# Design review: a nanobody against a phage head-tail connector protein

A helical tyrosine, with a glutamate beside it and a second tyrosine one turn away, was the most distinctive residue of this site. The target was the phage head-tail connector protein from Bacillales, and the binder was a 124-residue nanobody.

Target sequence: MNLQELKIRLKINDSSQDEKLEVDLEDAISYVQEYCHNDFKEGFPSTVKRAIALIVKSMNENSNVSSQSLGDMSKSFFEGATMKEAHCYLKSYRKARFL

Starting nanobody: EVQLVESGGGVVQPGGSLRLSCAASGFTFDEVFQYWYRQAAGIERELIASIAIFGDTDYVDSVKGRFTISRDNSENTMYLQMNSLRAEDTGLYYCTAKEFLYPGGRYPLSPEYWGQGTLVTVSS

Co-folded model of the target and the binder:
């Protein structure tokens, strides 16, 4: 999944935030890989791509809240309806892990 | 400094129950993924239960309906309630935590922290 796909899914038509969105996209991908216990080396399914876009959207929804720390932002972020929807899409992709 | 300390392991008869505890210091639970692994002798460590950032849980099929992961943020402690124990549940049980921070924090190279393990023996 790349920045162009992300912008289409989020209906972003300009390039004013591209650098921020690229970082947010990398972070959302890392979150999904850890949540699912899966690197998706063969590519992301469309349902997972939808979840990645929702996670980035949730990051943007919290940008208007004055954050005192990353901890405060993370609590508000994960309790939001957008993150709950993202998790619903991801649950069936969680895999067994052996170490 | 981050520390994880497991407790609550012991010897129990088949069908019995145990509650494992994992006390944490040096981080907050709302910034980590947390896991329980188990290791029987001669076998790889198996992830058996997880609790994601802010509370989503997951289990492998062999423990679903019998084991419950939970946490108490006020006590900074994670729990594994183990019911209907079987001989195949015997092993060394580890709690783990992996930090995951937002933009501006540490990415994606979060340290993975491990406890020392607590032994569970299910025998007649």
């Amino acid at each position: 999944m790349n920045l162009q796909e992300l912008k289409i899914r989020l209906k972003i038509n300009d390039s004013s935030q591209d650098e921020k969105l690229e970082v947010d996209l990398e972070d959302a991908i890392s979150y999904v890989q850890e949540y699912c216990h899966n690197d998706f080396k063969e590519g992301f399914p469309s349902t997972v791509k939808r979840a990645i876009a929702l996670i980035v959207k949730s990051m943007n929804e919290n940008s208007n809240v004055s954050s005192q720390s990353l901890g405060d932002m993370s609590k508000s972020f994960f309790e939001g309806a957008t993150m709950k929807e993202a998790h619903c899409y991801l649950k069936s992709y969680r895999k067994a892990r052996f170490l | 400094e981050v520390q994880l300390v497991e407790s609550g392991g012991g010897v129990v008869q088949p069908g019995g129950s145990l509650r494992l505890s994992c006390a944490a210091s040096g981080f907050t639970f709302d910034e980590v993924f947390q896991y329980w692994y188990r290791q029987a002798a001669g076998i790889e460590r198996e992830l058996i239960a997880s609790i994601a950032i802010f509370g989503d849980t997951d289990y492998v099929d062999s423990v679903k309906g019998r084991f419950t992961i939970s946490r108490d943020n006020s006590e900074n402690t994670m729990y594994l309630q183990m019911n209907s124990l079987r001989a195949e549940d015997t092993g060394l049980y580890y709690c783990t935590a992996k930090e995951f921070l937002y933009p501006g924090g540490r990415y994606p190279l979060s340290p993975e922290y491990w406890g020392q393990g607590t032994l569970v023996t299910v025998s007649s």

Every structure and every effect on binding described here was computed, and none was measured. Each mutant was made from the baseline, meaning the best design so far, and compared with it. Numbering runs sequentially along each chain and follows no antibody scheme.

## The CDR1 and CDR2 surface

For binding to the target, F54R in CDR2 was predicted to be detrimental. The edit exchanged an aromatic ring for a long, positively charged side chain. Neither the starting design nor the mutant could be placed reliably on the target, so no contact explained the loss.

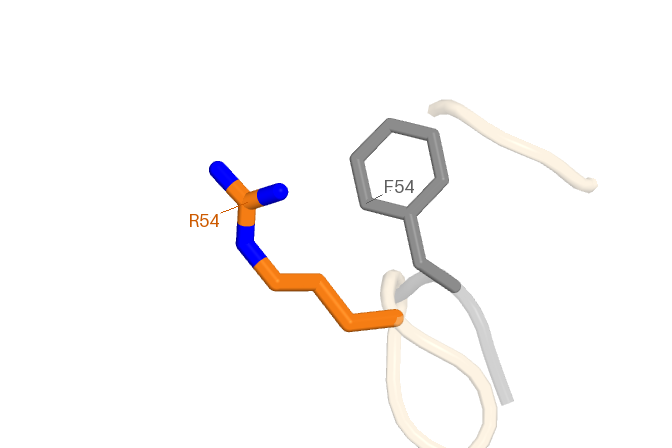
F54R, with the old binder laid onto the new pose, the old side chain gray and the new one orange; target residues, blue in other close-ups, were too distant to draw. The close-ups each come from a single predicted structure, whose polar contacts are dashed; the text counts only contacts that most of the models share.

For D58Q, also in CDR2, predicted binding was lower. Glutamine removed a negative charge and lengthened the side chain, and the binder's position remained uncertain.

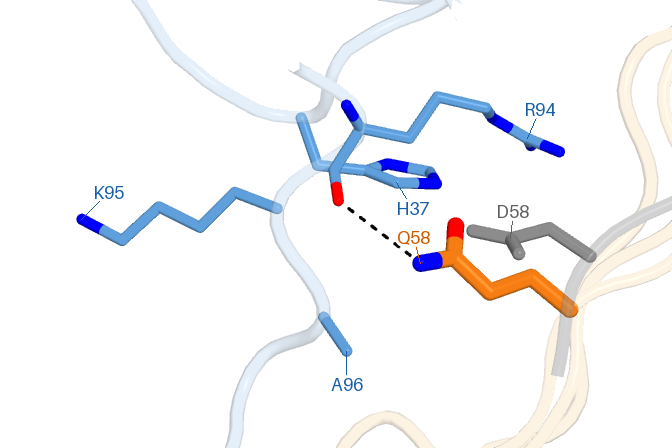
D58Q, with target H37, R94, K95 and A96.

With I53R, the binder was expected to hold the target less firmly. A branched hydrophobic residue in CDR2 became a flexible cation, again without a dependable pose to interpret.

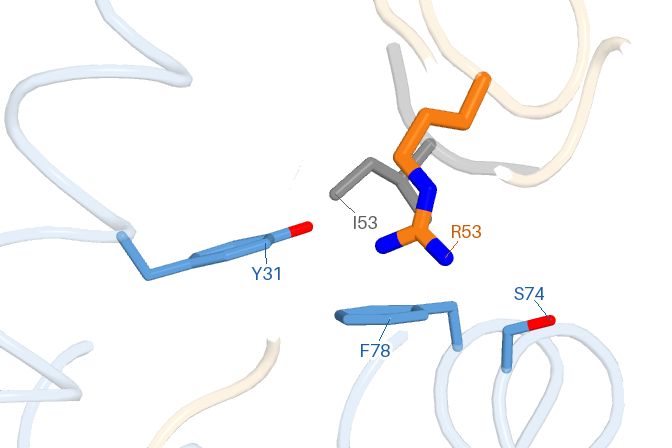
I53R, with target Y31, S74 and F78.

The CDR2 edit D56L was computed to be detrimental to binding. It made the opposite kind of exchange, from charged to hydrophobic, but did not settle the binder on the target either.

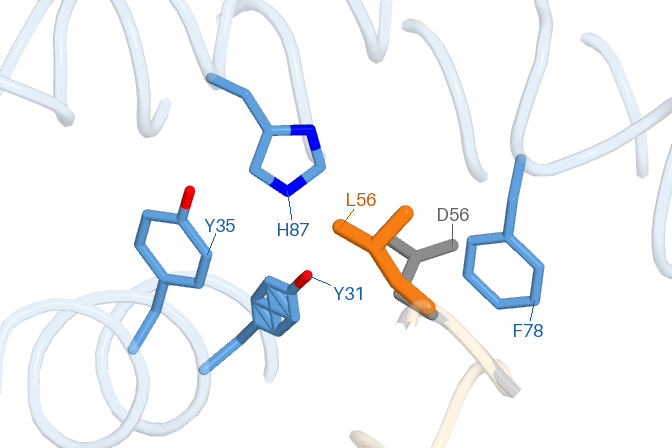
D56L, with the old binder laid onto the new pose and target Y31, Y35, F78 and H87 drawn.

For F33H in CDR1, modelled binding was lower. Histidine kept a ring, though a smaller and more polar one, and the complex stayed too uncertain to show why that mattered.

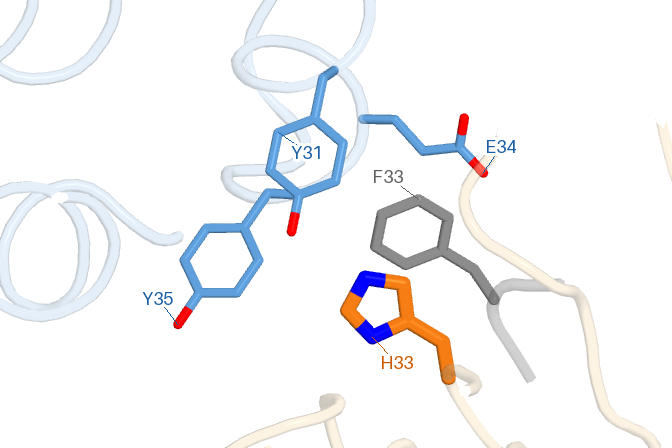
F33H, with target Y31, E34 and Y35.

With Y35L in its CDR1, the binder was predicted to hold the target less firmly. Leucine gave up both the ring and the hydroxyl, and no reliable pose emerged. The starting design was still the baseline.

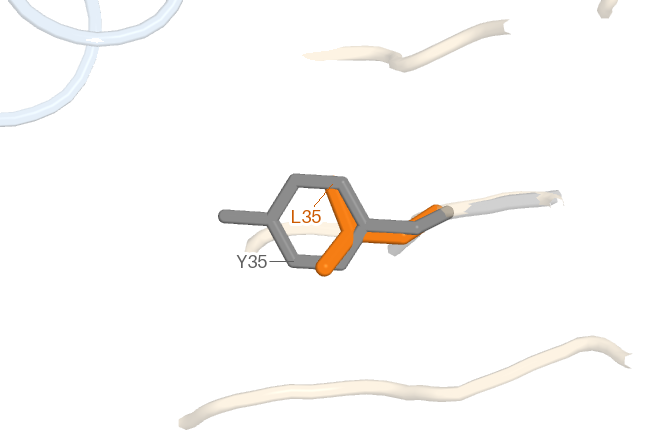
Binder edit Y35L, with the old binder laid onto the new pose and no target residue near enough to draw.

For binding to the target, E31N in CDR1 was predicted to be beneficial. The binder now took a defined position, with its N31 lying against target S76 and hydrogen bonding to it. A short, neutral amide that can both donate and accept hydrogen bonds may have suited this target loop better than a carboxylate. E31N was carried forward.

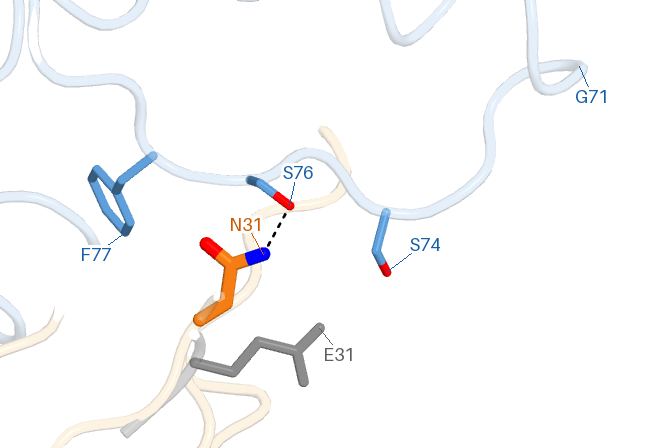
E31N, with target G71, S74, S76 and F77.

## Around target E34, H37 and R94

For D58N, computed binding was much lower. Binder D58 had rested against target R94, and with the similarly sized but neutral asparagine the pose became unreliable. A small polar residue here may have needed its negative charge to stay beside the arginine.

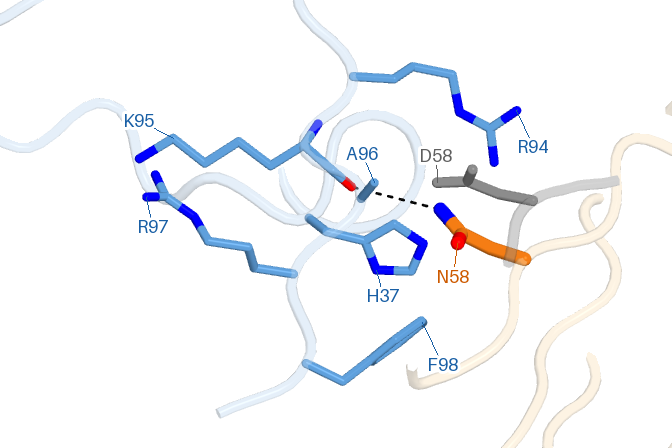
D58N, with target H37 and R94 through F98.

With S50M in CDR2, the binder was expected to hold the target about as firmly. Binder S50 had hydrogen bonded to target H37 and R94, whereas methionine only grazed target E34, Y35 and R94. The contacts did not explain why losing those bonds cost so little. The baseline kept its serine.

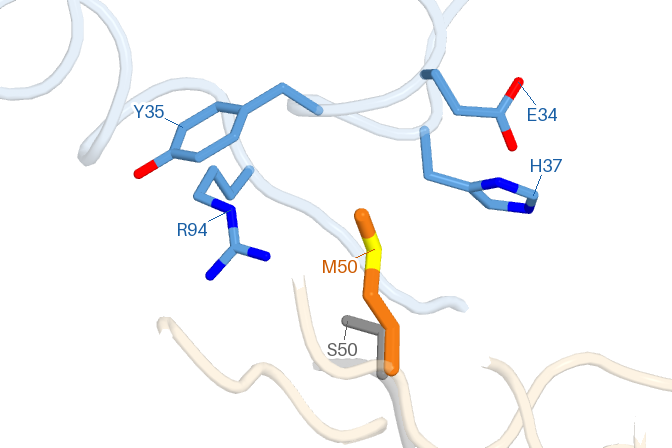
S50M, with target E34, Y35, H37 and R94.

F33Y was predicted to be strongly detrimental to binding. Binder F33 had nestled against the target helix at Y31, E34 and Y35, and adding a hydroxyl left no trustworthy pose. The spot may have had no room or no partner for a polar group, which would also fit the earlier histidine result.

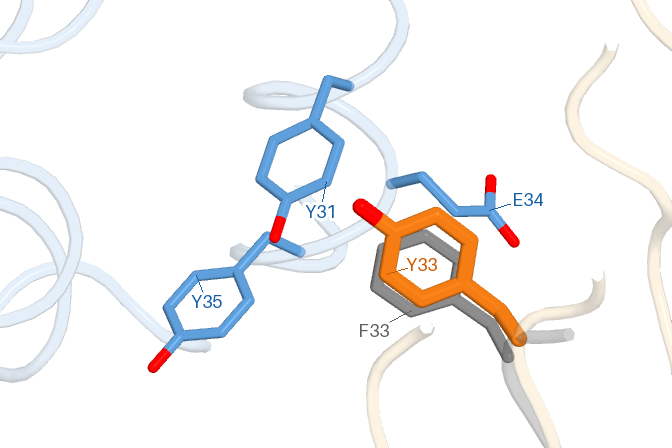
F33Y, with target Y31, E34 and Y35.

## CDR3 and the target's aromatic patch

For P103W in CDR3, predicted binding was much higher. Proline had only brushed target S74, and tryptophan made no consistent contact at this stage, but the pose shifted. Binder F100 met target M59, binder R106 met target V23, and the backbone of binder Y107 hydrogen bonded to target D27. In exchange, binder F100 left target S30 and E34, and binder Y102 left target D27.

The benefit therefore seemed indirect, perhaps because removing proline's backbone constraint let CDR3 settle differently. P103W joined E31N in the baseline.

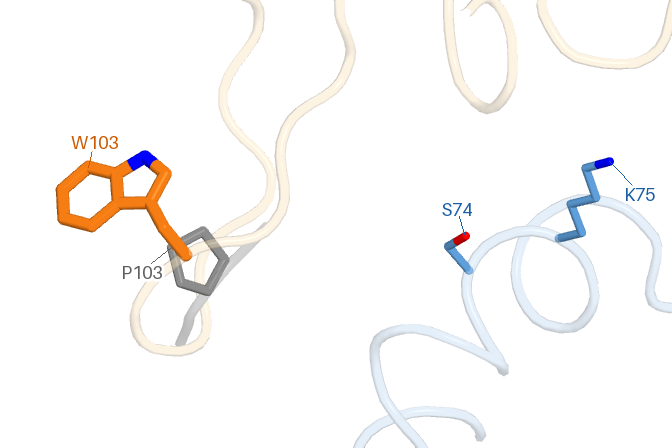
P103W, with target S74 and K75.

With F33Y, now made on this new baseline, the modelled binder held the target far less firmly. Binder F33 had still been lying against target Y31, E34 and Y35, and tyrosine again left the placement uncertain. The change in CDR3 had not made the hydroxyl tolerable.

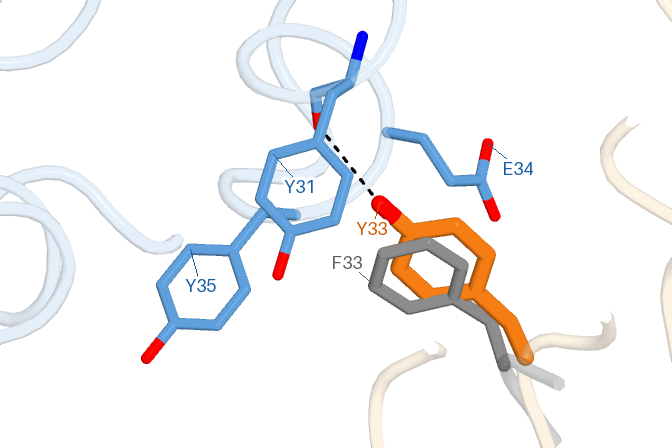
F33Y on the baseline carrying P103W, with target Y31, E34 and Y35.

For binding to the target, D56W was computed to be strongly detrimental. Binder D56 had touched target Y35 and hydrogen bonded to it, while tryptophan reached target M83, K84 and H87 in a shifted pose. Binder F54 lost target E79 and H87, binder S50 switched its hydrogen bond from target H37 to R94, and binder F100 regained target S30. Together with D56L, this suggested that a small hydrogen-bond acceptor suited the target tyrosine better than hydrophobic bulk.

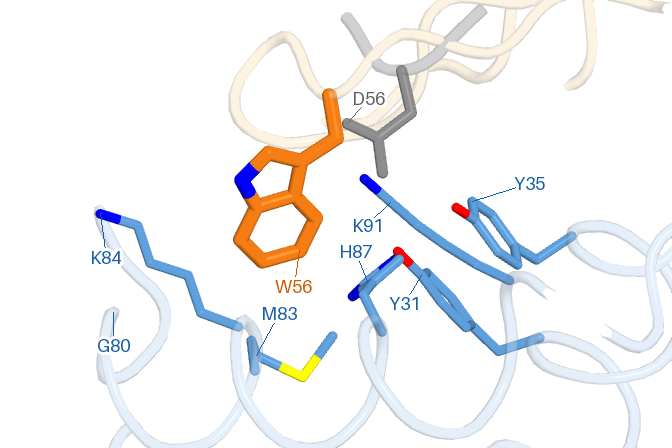
D56W, with target residues including Y35, M83, K84 and H87.

For F54K, predicted binding was much lower. Binder F54 had sat among target F77, F78, E79 and H87, and the lysine mutant could not be placed with confidence. As with arginine earlier, a flexible cation was probably a poor substitute for a ring in this largely aromatic patch, even with an acid nearby.

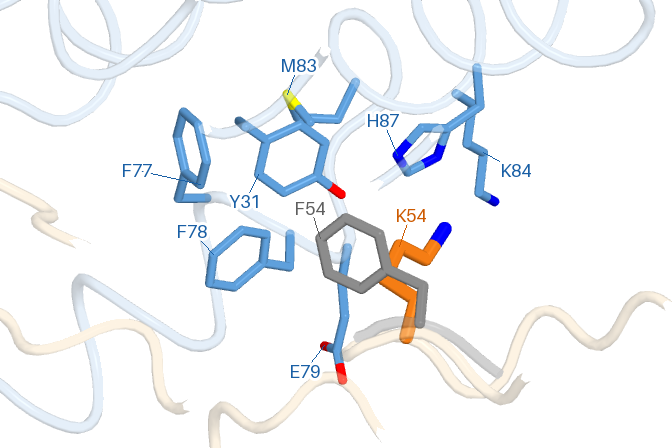
F54K, with target residues including F77, F78, E79 and H87.

With Y102I in CDR3, the binder was expected to hold the target less firmly. The tyrosine had no persistent contact in the baseline, whereas isoleucine lay against target K75 and S76, and binder N31 gained a hydrogen bond to the backbone of target K75. These added contacts did not account for the decline.

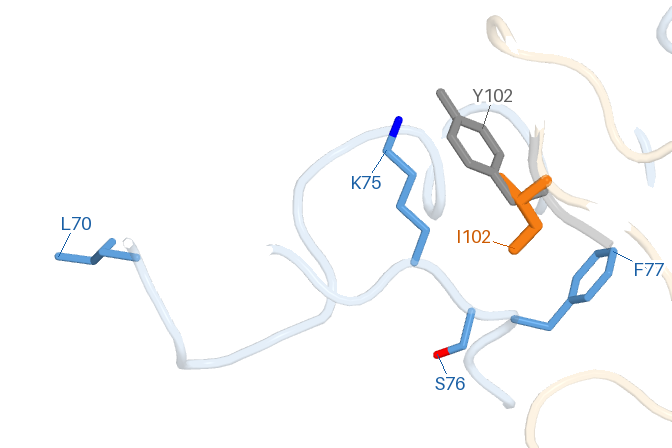
Y102I, with target L70, K75, S76 and F77.

F33R was predicted to be strongly detrimental to binding. Arginine could in principle have paired with target E34, but replacing the ring that lay on target Y31, E34 and Y35 left no dependable pose. Histidine, tyrosine and arginine together pointed to a preference for a plain nonpolar ring.

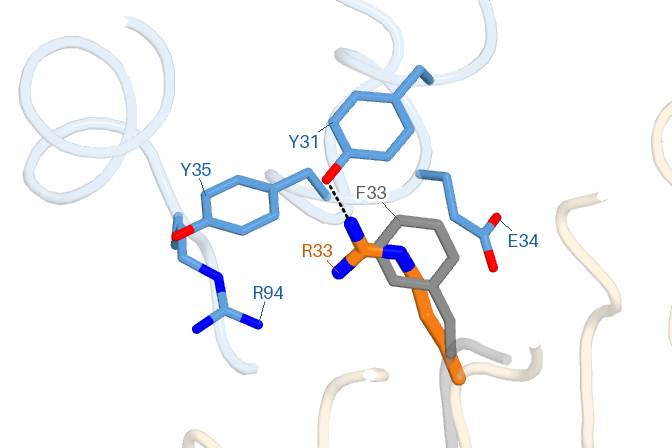
F33R, with target Y31, E34, Y35 and R94.

For F54E, modelled binding was lower. Glutamate kept the contact with target H87 but gave up F77, F78 and E79, instead touching target Y35 and hydrogen bonding to it. Binder D56 lost its own bond to that tyrosine, so the neighbouring acids may have competed. New contacts from binder N31, S50 and D56 to target S74, R94 and K91, respectively, apparently did not make up for the ring. The baseline still carried only E31N and P103W.

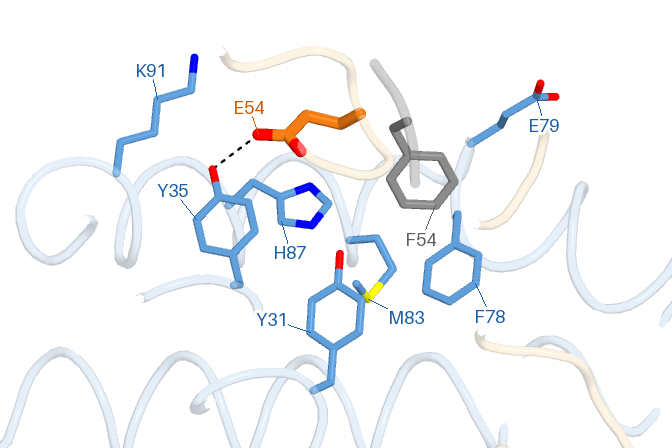
F54E, with target residues including Y35, F78, E79 and H87.

## CDR2, from the target's tail to its loop

With D58F, the binder was predicted to hold the target far more firmly. Aspartate had touched only target R94, while phenylalanine kept that contact and extended to target H37, K95 and A96. A broad ring can lie against histidine and the long side chains of basic residues. That packing plausibly outweighed the lost charge, whereas asparagine and glutamine had removed the charge without supplying such a surface. D58F was carried forward.

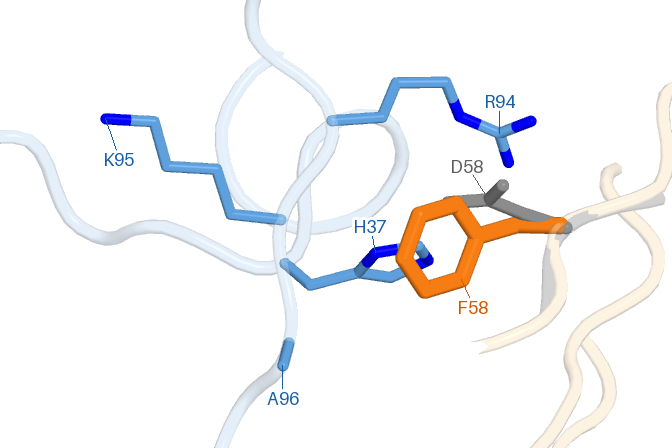
D58F, with target H37, R94, K95 and A96.

For binding to the target, F54A was computed to be detrimental. Of the ring's contacts with target F77, F78, E79 and H87, alanine retained only F78. The pose shifted and binder I53 also reached target F78, but binder N31 lost its hold on target S76 and its hydrogen bond to the backbone of target F77. The ring may thus have helped position CDR1 as well, and the baseline kept it.

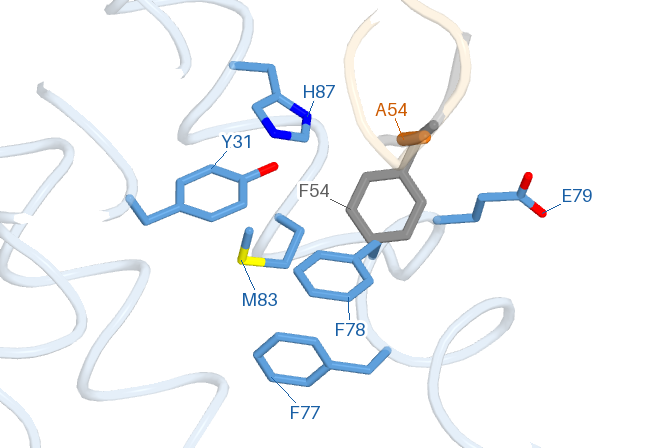
F54A, with target residues including F77, F78, E79 and H87.

## The whole interface

The best design combined E31N, P103W and D58F. It had a confidently modelled interface and was predicted to bind far better than the start.

Final nanobody: EVQLVESGGGVVQPGGSLRLSCAASGFTFDNVFQYWYRQAAGIERELIASIAIFGDTFYVDSVKGRFTISRDNSENTMYLQMNSLRAEDTGLYYCTAKEFLYWGGRYPLSPEYWGQGTLVTVSS

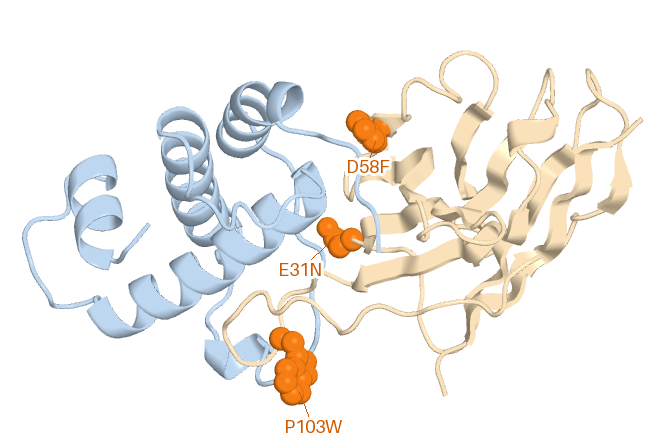
The final complex, with the target pale blue, the binder pale orange and the side chains from E31N, D58F and P103W as orange spheres.

The predictions favored phenylalanine at three binder positions: 33 against target Y31, E34 and Y35, 54 against target F77, F78, E79 and H87, and 58 against target H37 and R94 through A96. Beside these they favored short polar side chains, with binder N31 bonding to target S76 and binder D56 to target Y35. At binder position 35 they preferred tyrosine, which bonded to target E34 in the final model, over leucine. Binder position 50 tolerated methionine.

In CDR3 they favored tryptophan over proline at 103, and in the final model it did reach target D72 and M73. That model also showed salt bridges from binder K98 to target E34 and from binder R106 to target E26 and D27, and backbone pairing of binder framework residues R45 and L47 with target L99 and R97. No edit tested those salt bridges or that pairing.

The predictions argued against polar or charged replacements at binder position 33, charge or truncation at 54, hydrophobic bulk at 56, amides at 58, arginine at 53 and isoleucine at 102. Overall, they favored nonpolar rings on this target's aromatic patch and tail, with small hydrogen-bonding residues alongside.